# Minibinder substitutions against an Fe2OG dioxygenase domain-containing protein

Target, an Fe2OG dioxygenase domain-containing protein from Pentapetalae: MLFESYDIQKYYDSHIESTTYLLRLLKHRGPKANEDNVAIPPHTDKSFFTILHQNEVDGLHVKTKDGQWIAVEFPPSSFVVMAGDACMGWTNDRVCSPHHRVIMTGEQTRYSMALFSFVSKLIQAPEELVDDEHPLRYKPFDQVELLKYYHTEEGHQAENTVKAFCGI

Starting binder: MKKRDVLSIIIDLMINRNPDGELEVEITVEAKYRDDNGNPHTETESFNASVDLGELEELLEKLFEKMDEVMDAMVQ

This is the structural model for those sequences.
């Protein structure tokens, strides 16, 4: 759908062939009364796409452009799809990589599953996505190197890791 | 006899295709817990396997069952 919406279907097969996946299964017990309730601190994903699923125990918050945190509800049998930093870079900022966190407020155990996709080739916006209204915003970058940068003090402190790492 | 206070379990499966078309899966298990004195610990173990899709499905089913077993042990 992303590839079809932007008339760039020719990249689809190459993208699929170069994709590596990380499947994360997470079990997190509910916080005790005197414990910190931040299960996952604020961050953006360094993936291309992230697909999330959870049990009935909520906790996912997404940060709006206005800087406000909103709680994301998961209807039964639903999935949440988020773009990662690689997708934001590849689409030349047409798709946002949202900041998110997990805050647990009850005693119930939360189970979650995340599917992360990573592209092994350099992330470089297709020329079709660069025009006068969308000038090229990022140098070509590698997702592994972006992740390494994120783990430095400078990268961790950056409001927008991908912009700090490879912004033009 | 006290049980460990398990805070979280993460199971990561890094899935790659190898040249012959099978899947190479690196499995990392991270457990965070508090010992009897309340001190935090992290244990990590890694495993590698070469599997087809059917074997991966069976692996995932086992991993889901194992997570439930850890929870049951916590209640004991």
């Amino acid at each position: 759908m992303l590839f079809e919406s932007y008339d760039i279907q020719k990249y689809y097969d190459s993208h699929i062939e170069s994709t590596t996946y990380l499947l994360r299964l997470l079990k997190h017990r509910g916080p005790k009364a005197n414990e910190d309730n931040v299960a996952i601190p604020p961050h953006t994903d360094k993936s291309f796409f992230t697909i999330l699923h959870q049990n009935e125990v909520d906790g996912l918050h997404v940060k709006t452009k206005d800087g406000q945190w909103i709680a994301v509800e998961f209807p039964p049998s639903s999935f949440v799809v988020m773009a990662g930093d690689a997708c934001m870079g590849w689409t030349n900022d047409r798709v946002c990589s949202p900041h998110h966190r997990v805050i647990m407020t009850g005693e119930q155990t939360r189970y979650s599953m995340a599917l992360f996709s990573f592209v092994s080739k350099l992330i470089q916006a297709p020329e079709e996505l660069v025009d006068d209204e969308h000038p090229l915003r990022y140098k070509p970058f590698d997702q592994v190197e972006l992740l390494k940068y994120y783990h430095t003090e400078e990268g961790h402190q950056a409001e927008n890791t991908v912009k700090a790492f490879c912004g033009i | 006899m006290k049980k460990r206070d398990v805070l979280s379990i993460i199971i990561d499966l890094m899935i790659n295709r190898n040249p012959d078309g099978e899947l190479e899966v690196e499995i990392t298990v991270e457990a965070k817990y508090r010992d009897d004195n309340g001190n935090p610990h992290t244990e990590t173990e890694s495993f590698n396997a070469s599997v087809d899709l059917g074997e991966l499905e069976e692996l995932l089913e086992k991993l889901f069952e194992k997570m439930d077993e850890v929870m049951d042990a916590m209640v004991q």

All structures and effects described here come from computation, and none from experiment.

## L7F/L63Q/D68E/M71L

What happens when the starting binder, the first parent, takes a phenylalanine in strand 1 and three helix substitutions?

Result: Predicted binding is weaker. F7 keeps the backbone hydrogen bond to target R29 and adds side-chain contact, but the new helix residues make no lasting contact. Binder S8 also loses target H28, and M67 loses target L25.

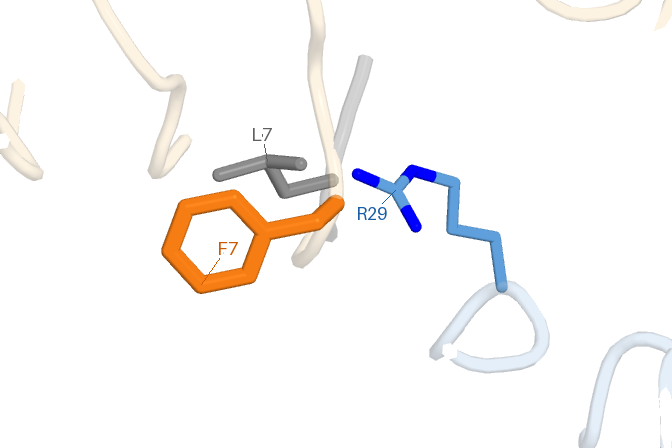
Binder L7F beside target R29, with the old side chain gray, the new one orange and target residues blue. These views use one predicted model apiece and draw its polar contacts as dashes; the text counts only contacts that most of the models share.

## L7I/I9V/M14L/M71E

How do three conservative strand 1 substitutions and a helix glutamate fare?

Result: Predicted affinity increases, and this mutant becomes the parent. M71 had no steady partner, whereas E71 forms a salt bridge with target K27, a plausible but unisolated source of the gain. I7 and V9 keep their backbone bonds to target R29 and K27, although V9 gives up side-chain packing. L14, like the methionine, rests against target T20 and L22.

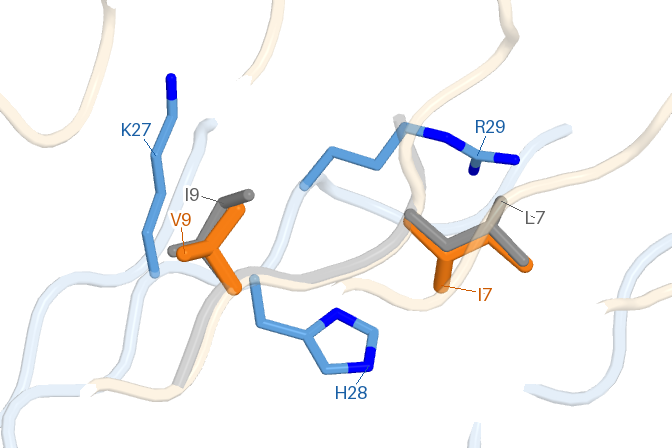
Binder I9V and L7I with target K27, H28 and R29.

## I7K/I10F/L63V/F64H

What follows from lysine and phenylalanine in strand 1, with valine and histidine in the helix?

Result: Predicted binding is much weaker. F64 lay against target L25 and M113, but the more polar H64 engages neither, and V63 loses a faint contact with L25. Uncovering this hydrophobic patch probably costs. F10 still covers target R24 and L26, while K7 brings a positive side chain against target R29.

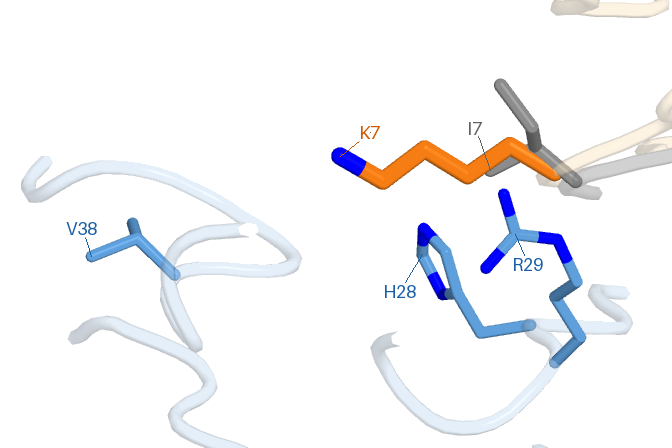
Binder I7K with target H28, R29 and V38.

## L13W/I15W/R34H/M67Y

What do two tryptophans in strand 1, a histidine in strand 2 and a helix tyrosine do?

Result: The set is predicted to diminish binding sharply. The tryptophans keep their backbone bonds to target L23 and Y21, but Y67 abandons methionine's contacts with target L25, L26 and K27. H34 lacks arginine's salt bridge to target E35, and binder F64 leaves target M113. The larger rings may keep the helix from seating well.

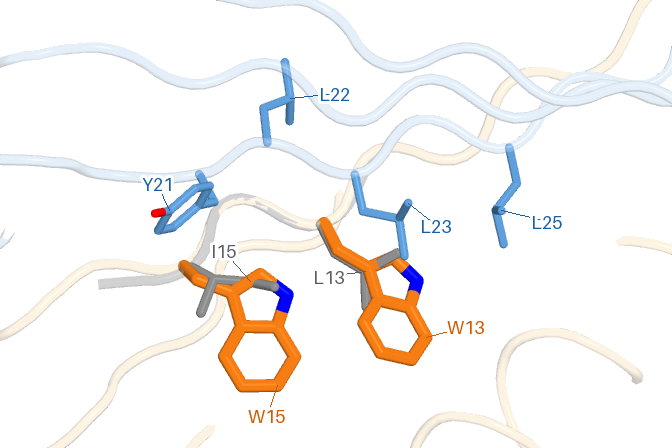
Binder L13W and I15W with target Y21, L22, L23 and L25.

## I11F/D12V/L13R/F64Y

How does the binder respond to three consecutive substitutions in mid-strand 1 and a helix tyrosine?

Result: Predicted affinity falls steeply, and no reliable binding arrangement emerges. In the parent, I11 and L13 pair with target L25 and L23, and D12 forms a salt bridge with target R24. Removing that acid and placing a charge near the leucines are both plausible causes.

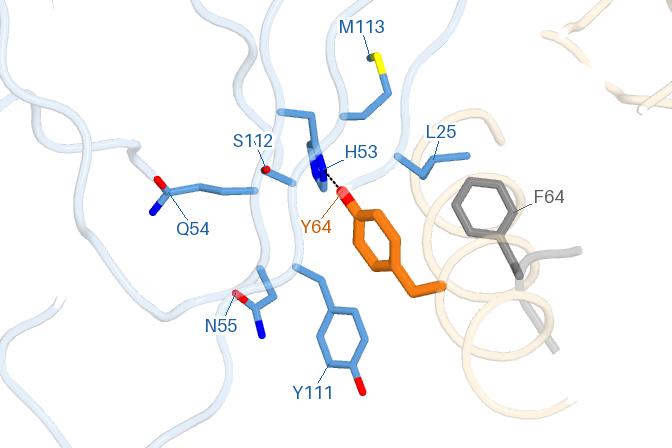
Binder F64Y with target residues including L25, Y111 and M113.

## V6M/I7Y/D12E/I15W

What if four side chains along strand 1 grow larger?

Result: Predicted binding is greatly reduced. E12 preserves the salt bridge to target R24, W15 adds contact with target Y21 and L23, and binder R17 reaches target I16, T19 and Y21. However, M6 loses valine's hydrogen bond to target R29, and binder M67 leaves target L26 and K27. The additions evidently do not compensate.

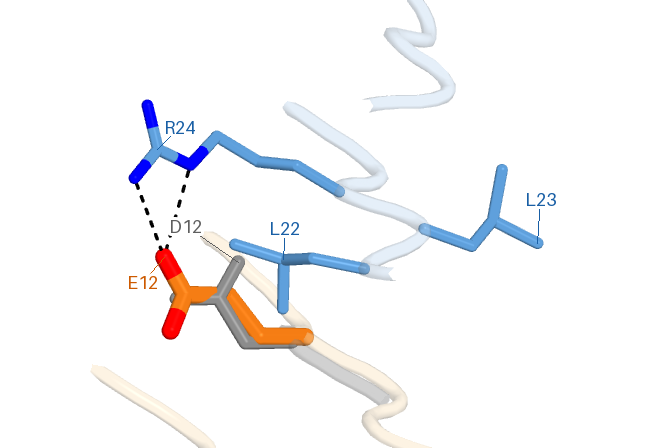
Binder D12E with target L22, L23 and R24.

## N16V/E30I/R34V/M67L

What is the effect of aliphatic replacements in strand 1, strand 2 and the helix?

Result: Predicted affinity decreases. V16 cannot make asparagine's hydrogen bond to target T20, and V34 gives up the salt bridge to target E35. L67 only grazes target L25 and K27, suggesting that methionine's flexible reach fits better. Position 30 has no steady contact either way.

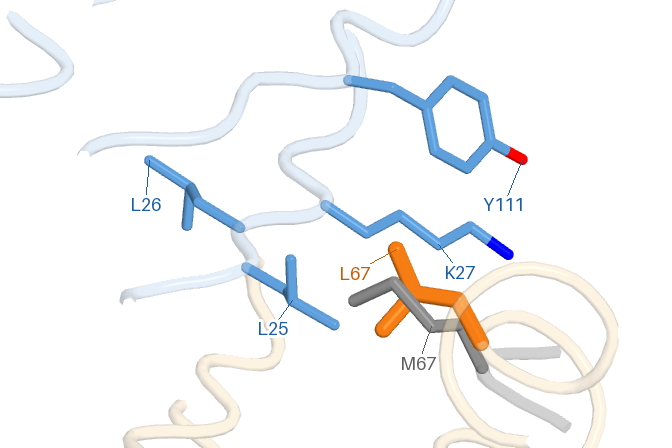
Binder M67L with target L25, L26, K27 and Y111.

## D5E/I11S/D12A/F64L

How does a longer acid early in strand 1 combine with three smaller side chains?

Result: This mutant is predicted to diminish binding. E5 retains the salt bridges to target R29 and K32, and S11 still meets target L25. A12, however, loses the salt bridge to target R24 and most of its packing, a likely cost. L64 touches target L25 but no longer M113.

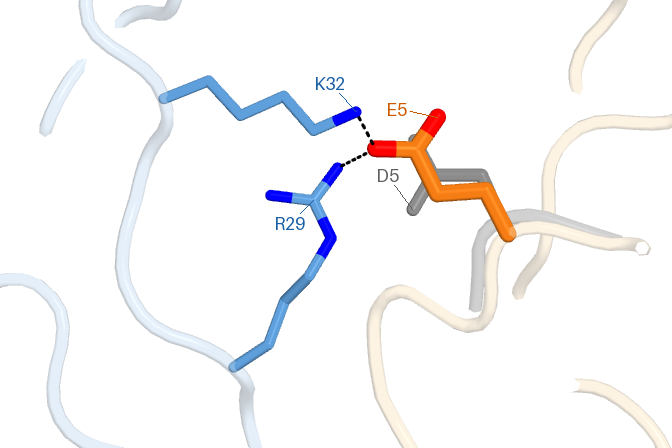
Binder D5E with target R29 and K32.

## V9F/I11D

What comes of an aromatic ring and an acid in strand 1?

Result: Predicted binding is far weaker. Both backbone bonds survive, but D11 loses isoleucine's packing against target L25, where a charge is probably unwelcome. F9 leans on target K27, whose salt bridge with binder D68 disappears.

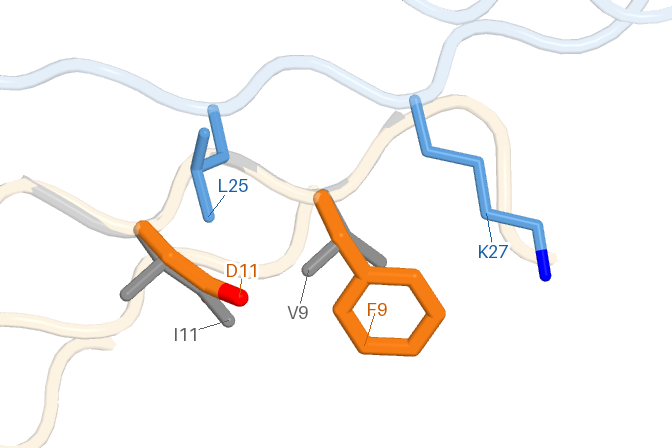
Binder I11D and V9F with target L25 and K27.

## V6L/L13P/L14M/L63V

What happens when proline enters strand 1 alongside three hydrophobic exchanges?

Result: Predicted affinity drops a long way. The binder shifts on the target, and its M67 loses target L25, L26 and K27. L6 and M14 keep their predecessors' contacts. P13 still has a backbone bond to target L23, but proline lacks an amide hydrogen and may distort the strand pairing.

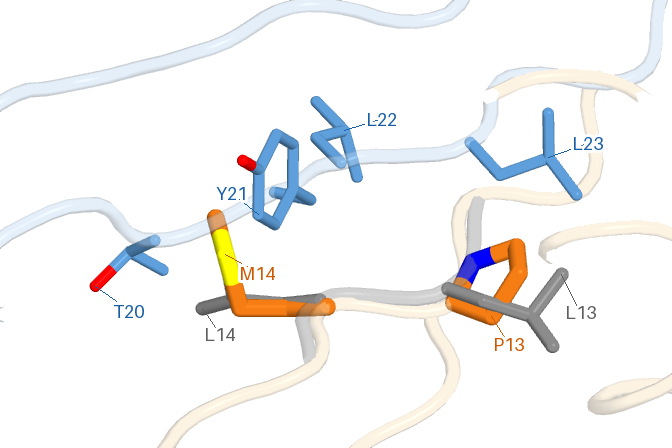
Binder L14M and L13P with target T20, Y21, L22 and L23.

## K32R/L60V

How do an arginine in strand 2 and a valine in the helix perform?

Result: Predicted binding is improved, making this the new parent. L60 touched target L23, whereas V60 touches both L23 and L25, and binder L13 now reaches L25 too. The smaller residue may let this hydrophobic cluster settle more closely. Binder R32 only brushes target H28, though its contribution is not tested separately.

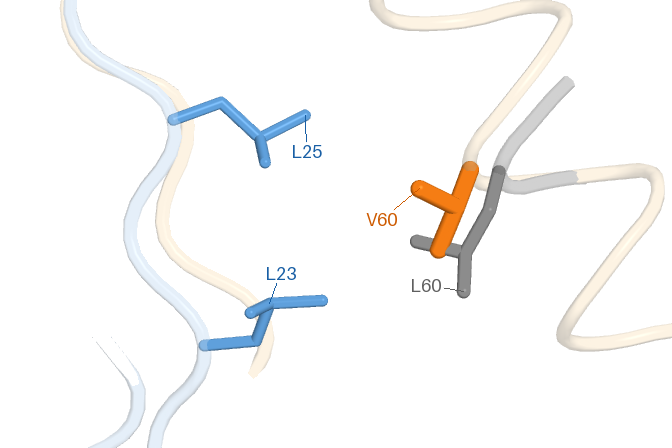
Binder L60V with target L23 and L25.

## V9E/L14Y/L63F/F64K

What if strand 1 and the helix each receive a charge and an aromatic ring?

Result: Predicted binding is severely reduced. E9 gains a salt bridge with target K27, and F63 reaches target L23 and L25. Yet K64 leaves target L25 and M113, binder I11 and L13 lose their packing against L25, and Y14 loses target T20. As with histidine, a polar side chain at 64 seems ill suited to this patch.

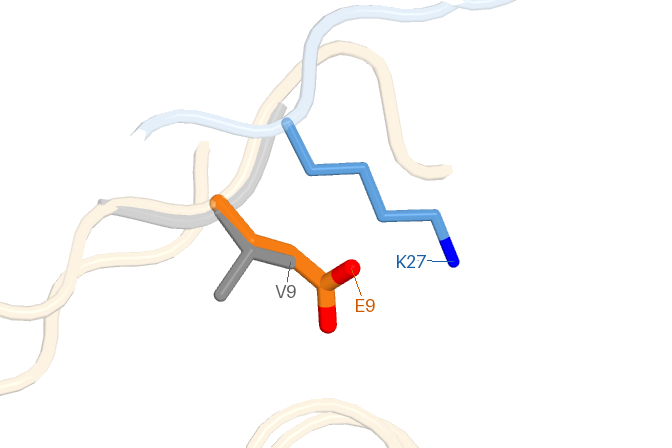
Binder V9E with target K27.

## I7F/N16M

What do larger nonpolar residues near both ends of strand 1 do?

Result: Predicted binding is essentially unchanged, and the parent stays. F7 adds contact with target R29, while M16 forfeits the hydrogen bond to target T20. Packing against target H28, L22 and L23 also thins, so gains and losses may cancel.

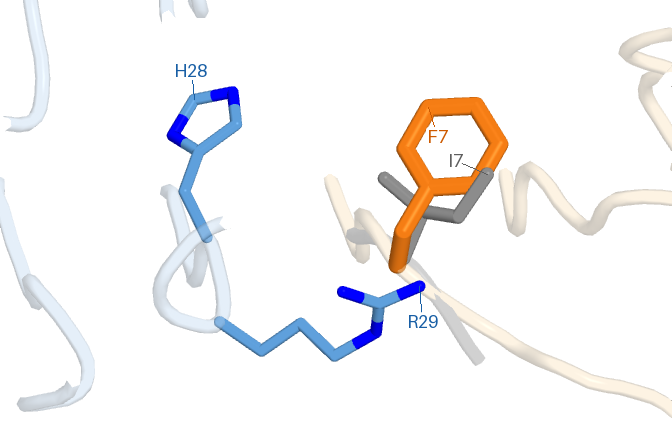
Binder I7F with target H28 and R29.

## D5P/I11E/N16R/E71Y

How do proline and two charges in strand 1 fare with a helix tyrosine?

Result: Predicted affinity decreases drastically, leaving no dependable model of the complex. P5 removes the acid that paired with target R29 and K32, and E11 puts a charge where isoleucine met target L25. Either could matter more than replacing E71, which only skims target K27 in this parent.

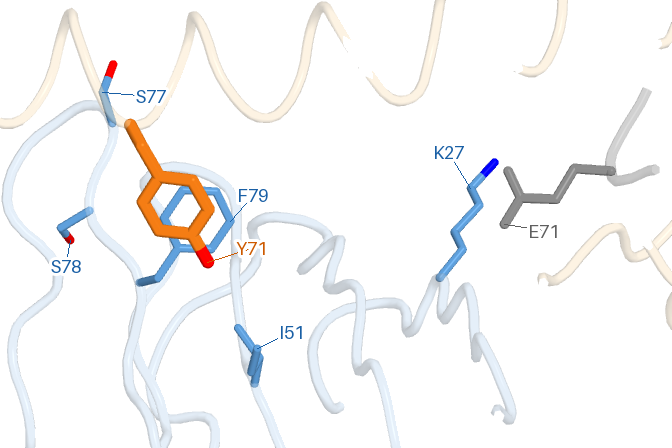
Binder E71Y, overlaid on the earlier design's pose, with target residues including K27, I51 and F79.

## L13H/R34L

What follows from histidine in strand 1 and leucine in strand 2?

Result: Predicted binding is much weaker. H13 adds a hydrogen bond to the backbone of target L23, but the surrounding cluster loosens: binder I11, V60 and F64 lose packing against target L25, L23 and M113, respectively. A polar ring may disturb it. L34 also gives up the salt bridge to target E35.

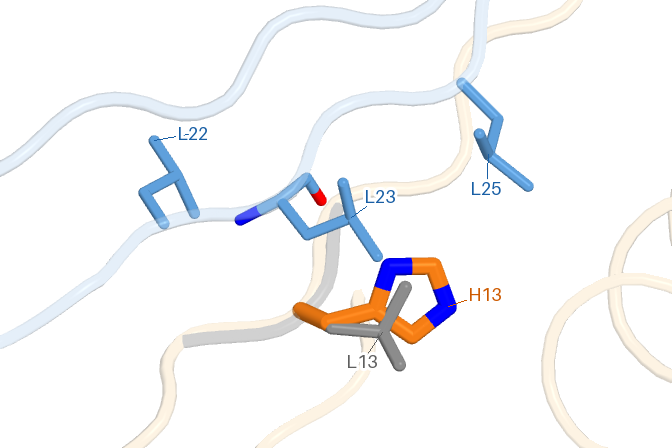
Binder L13H with target L22, L23 and L25.

## D5Q/D12T/L13D/E71W

What happens when three acids are replaced and a new one enters strand 1?

Result: The combination is predicted to diminish binding heavily, and the binder cannot be placed with confidence. Q5 and T12 lack the charges that paired with target R29, K32 and R24. D13 replaces a leucine that rested on target L25 and probably suits that nonpolar setting poorly.

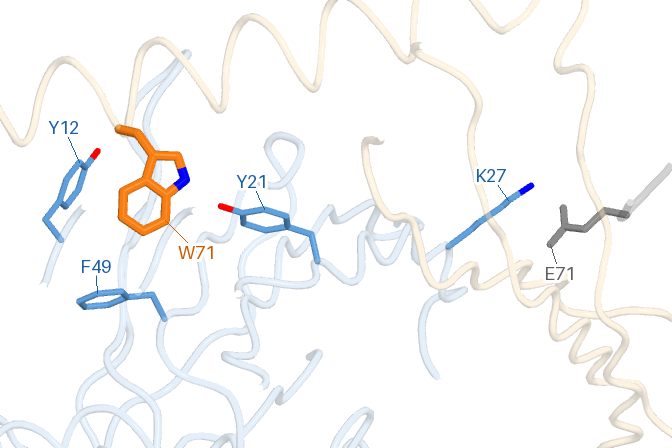
Binder E71W, overlaid on the earlier design's pose, with target Y12, Y21, K27 and F49.

## A49V/L63Q/F64L/V75N

How does a valine in strand 3 combine with three helix substitutions?

Result: Predicted binding is stronger, and the mutant replaces the parent. L64 keeps target L25 while releasing M113, and binder D68 gains contact with target Y111, although binder I11 loses its packing against L25. Q63 still only grazes L25, and V49 and N75 have no steady partners. The contacts do not clearly explain the gain. L63Q and F64L each appeared in weaker mutants, so context may matter.

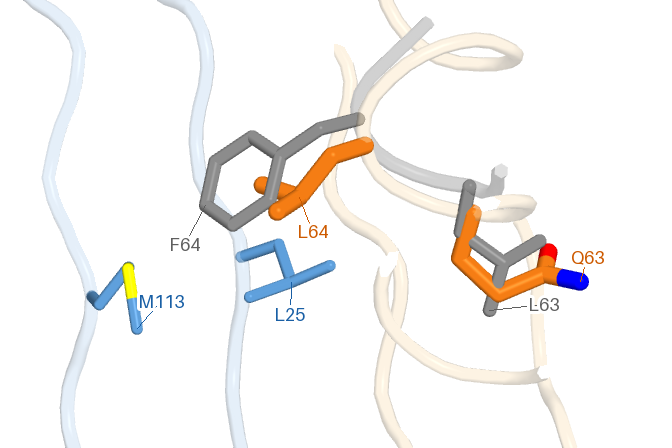
Binder F64L and L63Q with target L25 and M113.

## The best design

The best design carries L7I/I9V/M14L/K32R/A49V/L60V/L63Q/F64L/M71E/V75N. Its interface is modelled with confidence, and its predicted binding is far stronger than that of the starting binder.

Sequence: MKKRDVISVIIDLLINRNPDGELEVEITVEARYRDDNGNPHTETESFNVSVDLGELEELVEKQLEKMDEVEDAMNQ

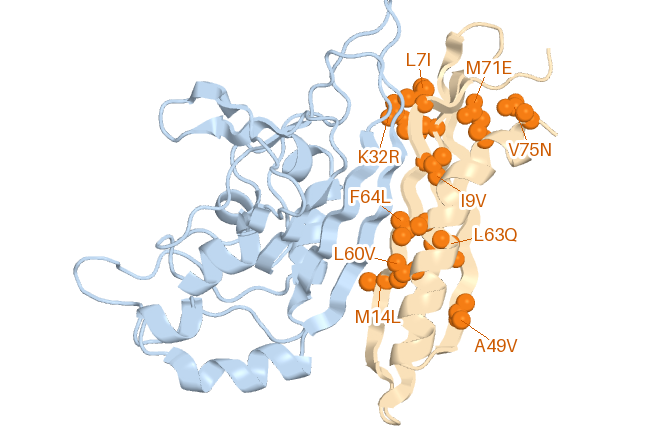
The whole final complex, with the target pale blue, the binder pale orange and side chains that differ from the start as orange spheres.

## What this target wants from a binder

The predictions favor an intact strand whose positions 7, 9, 11, 13 and 15 pair through the backbone with target R29, K27, L25, L23 and Y21. Around target L23 and L25, they favor moderately sized hydrophobic side chains: binder I11, L13, V60, and leucine or phenylalanine at 64. Flexible M67 spans target L25 to K27, while I10 and L14 cover the target strand's other face.

Acids suit the target's basic residues: binder D5 meets R29 and K32, D12 meets R24, and D68 meets K27 while hydrogen-bonding to Y111. Binder R34 pairs with target E35, and every mutant replacing it has weaker predicted binding.

The predictions disfavor charged or polar residues at 11, 13 and 64, proline in the pairing strand, loss of the acids at 5 and 12, and bulky rings at 13, 15 and 67. Because the substitutions come in groups, these are patterns across mutants rather than isolated effects.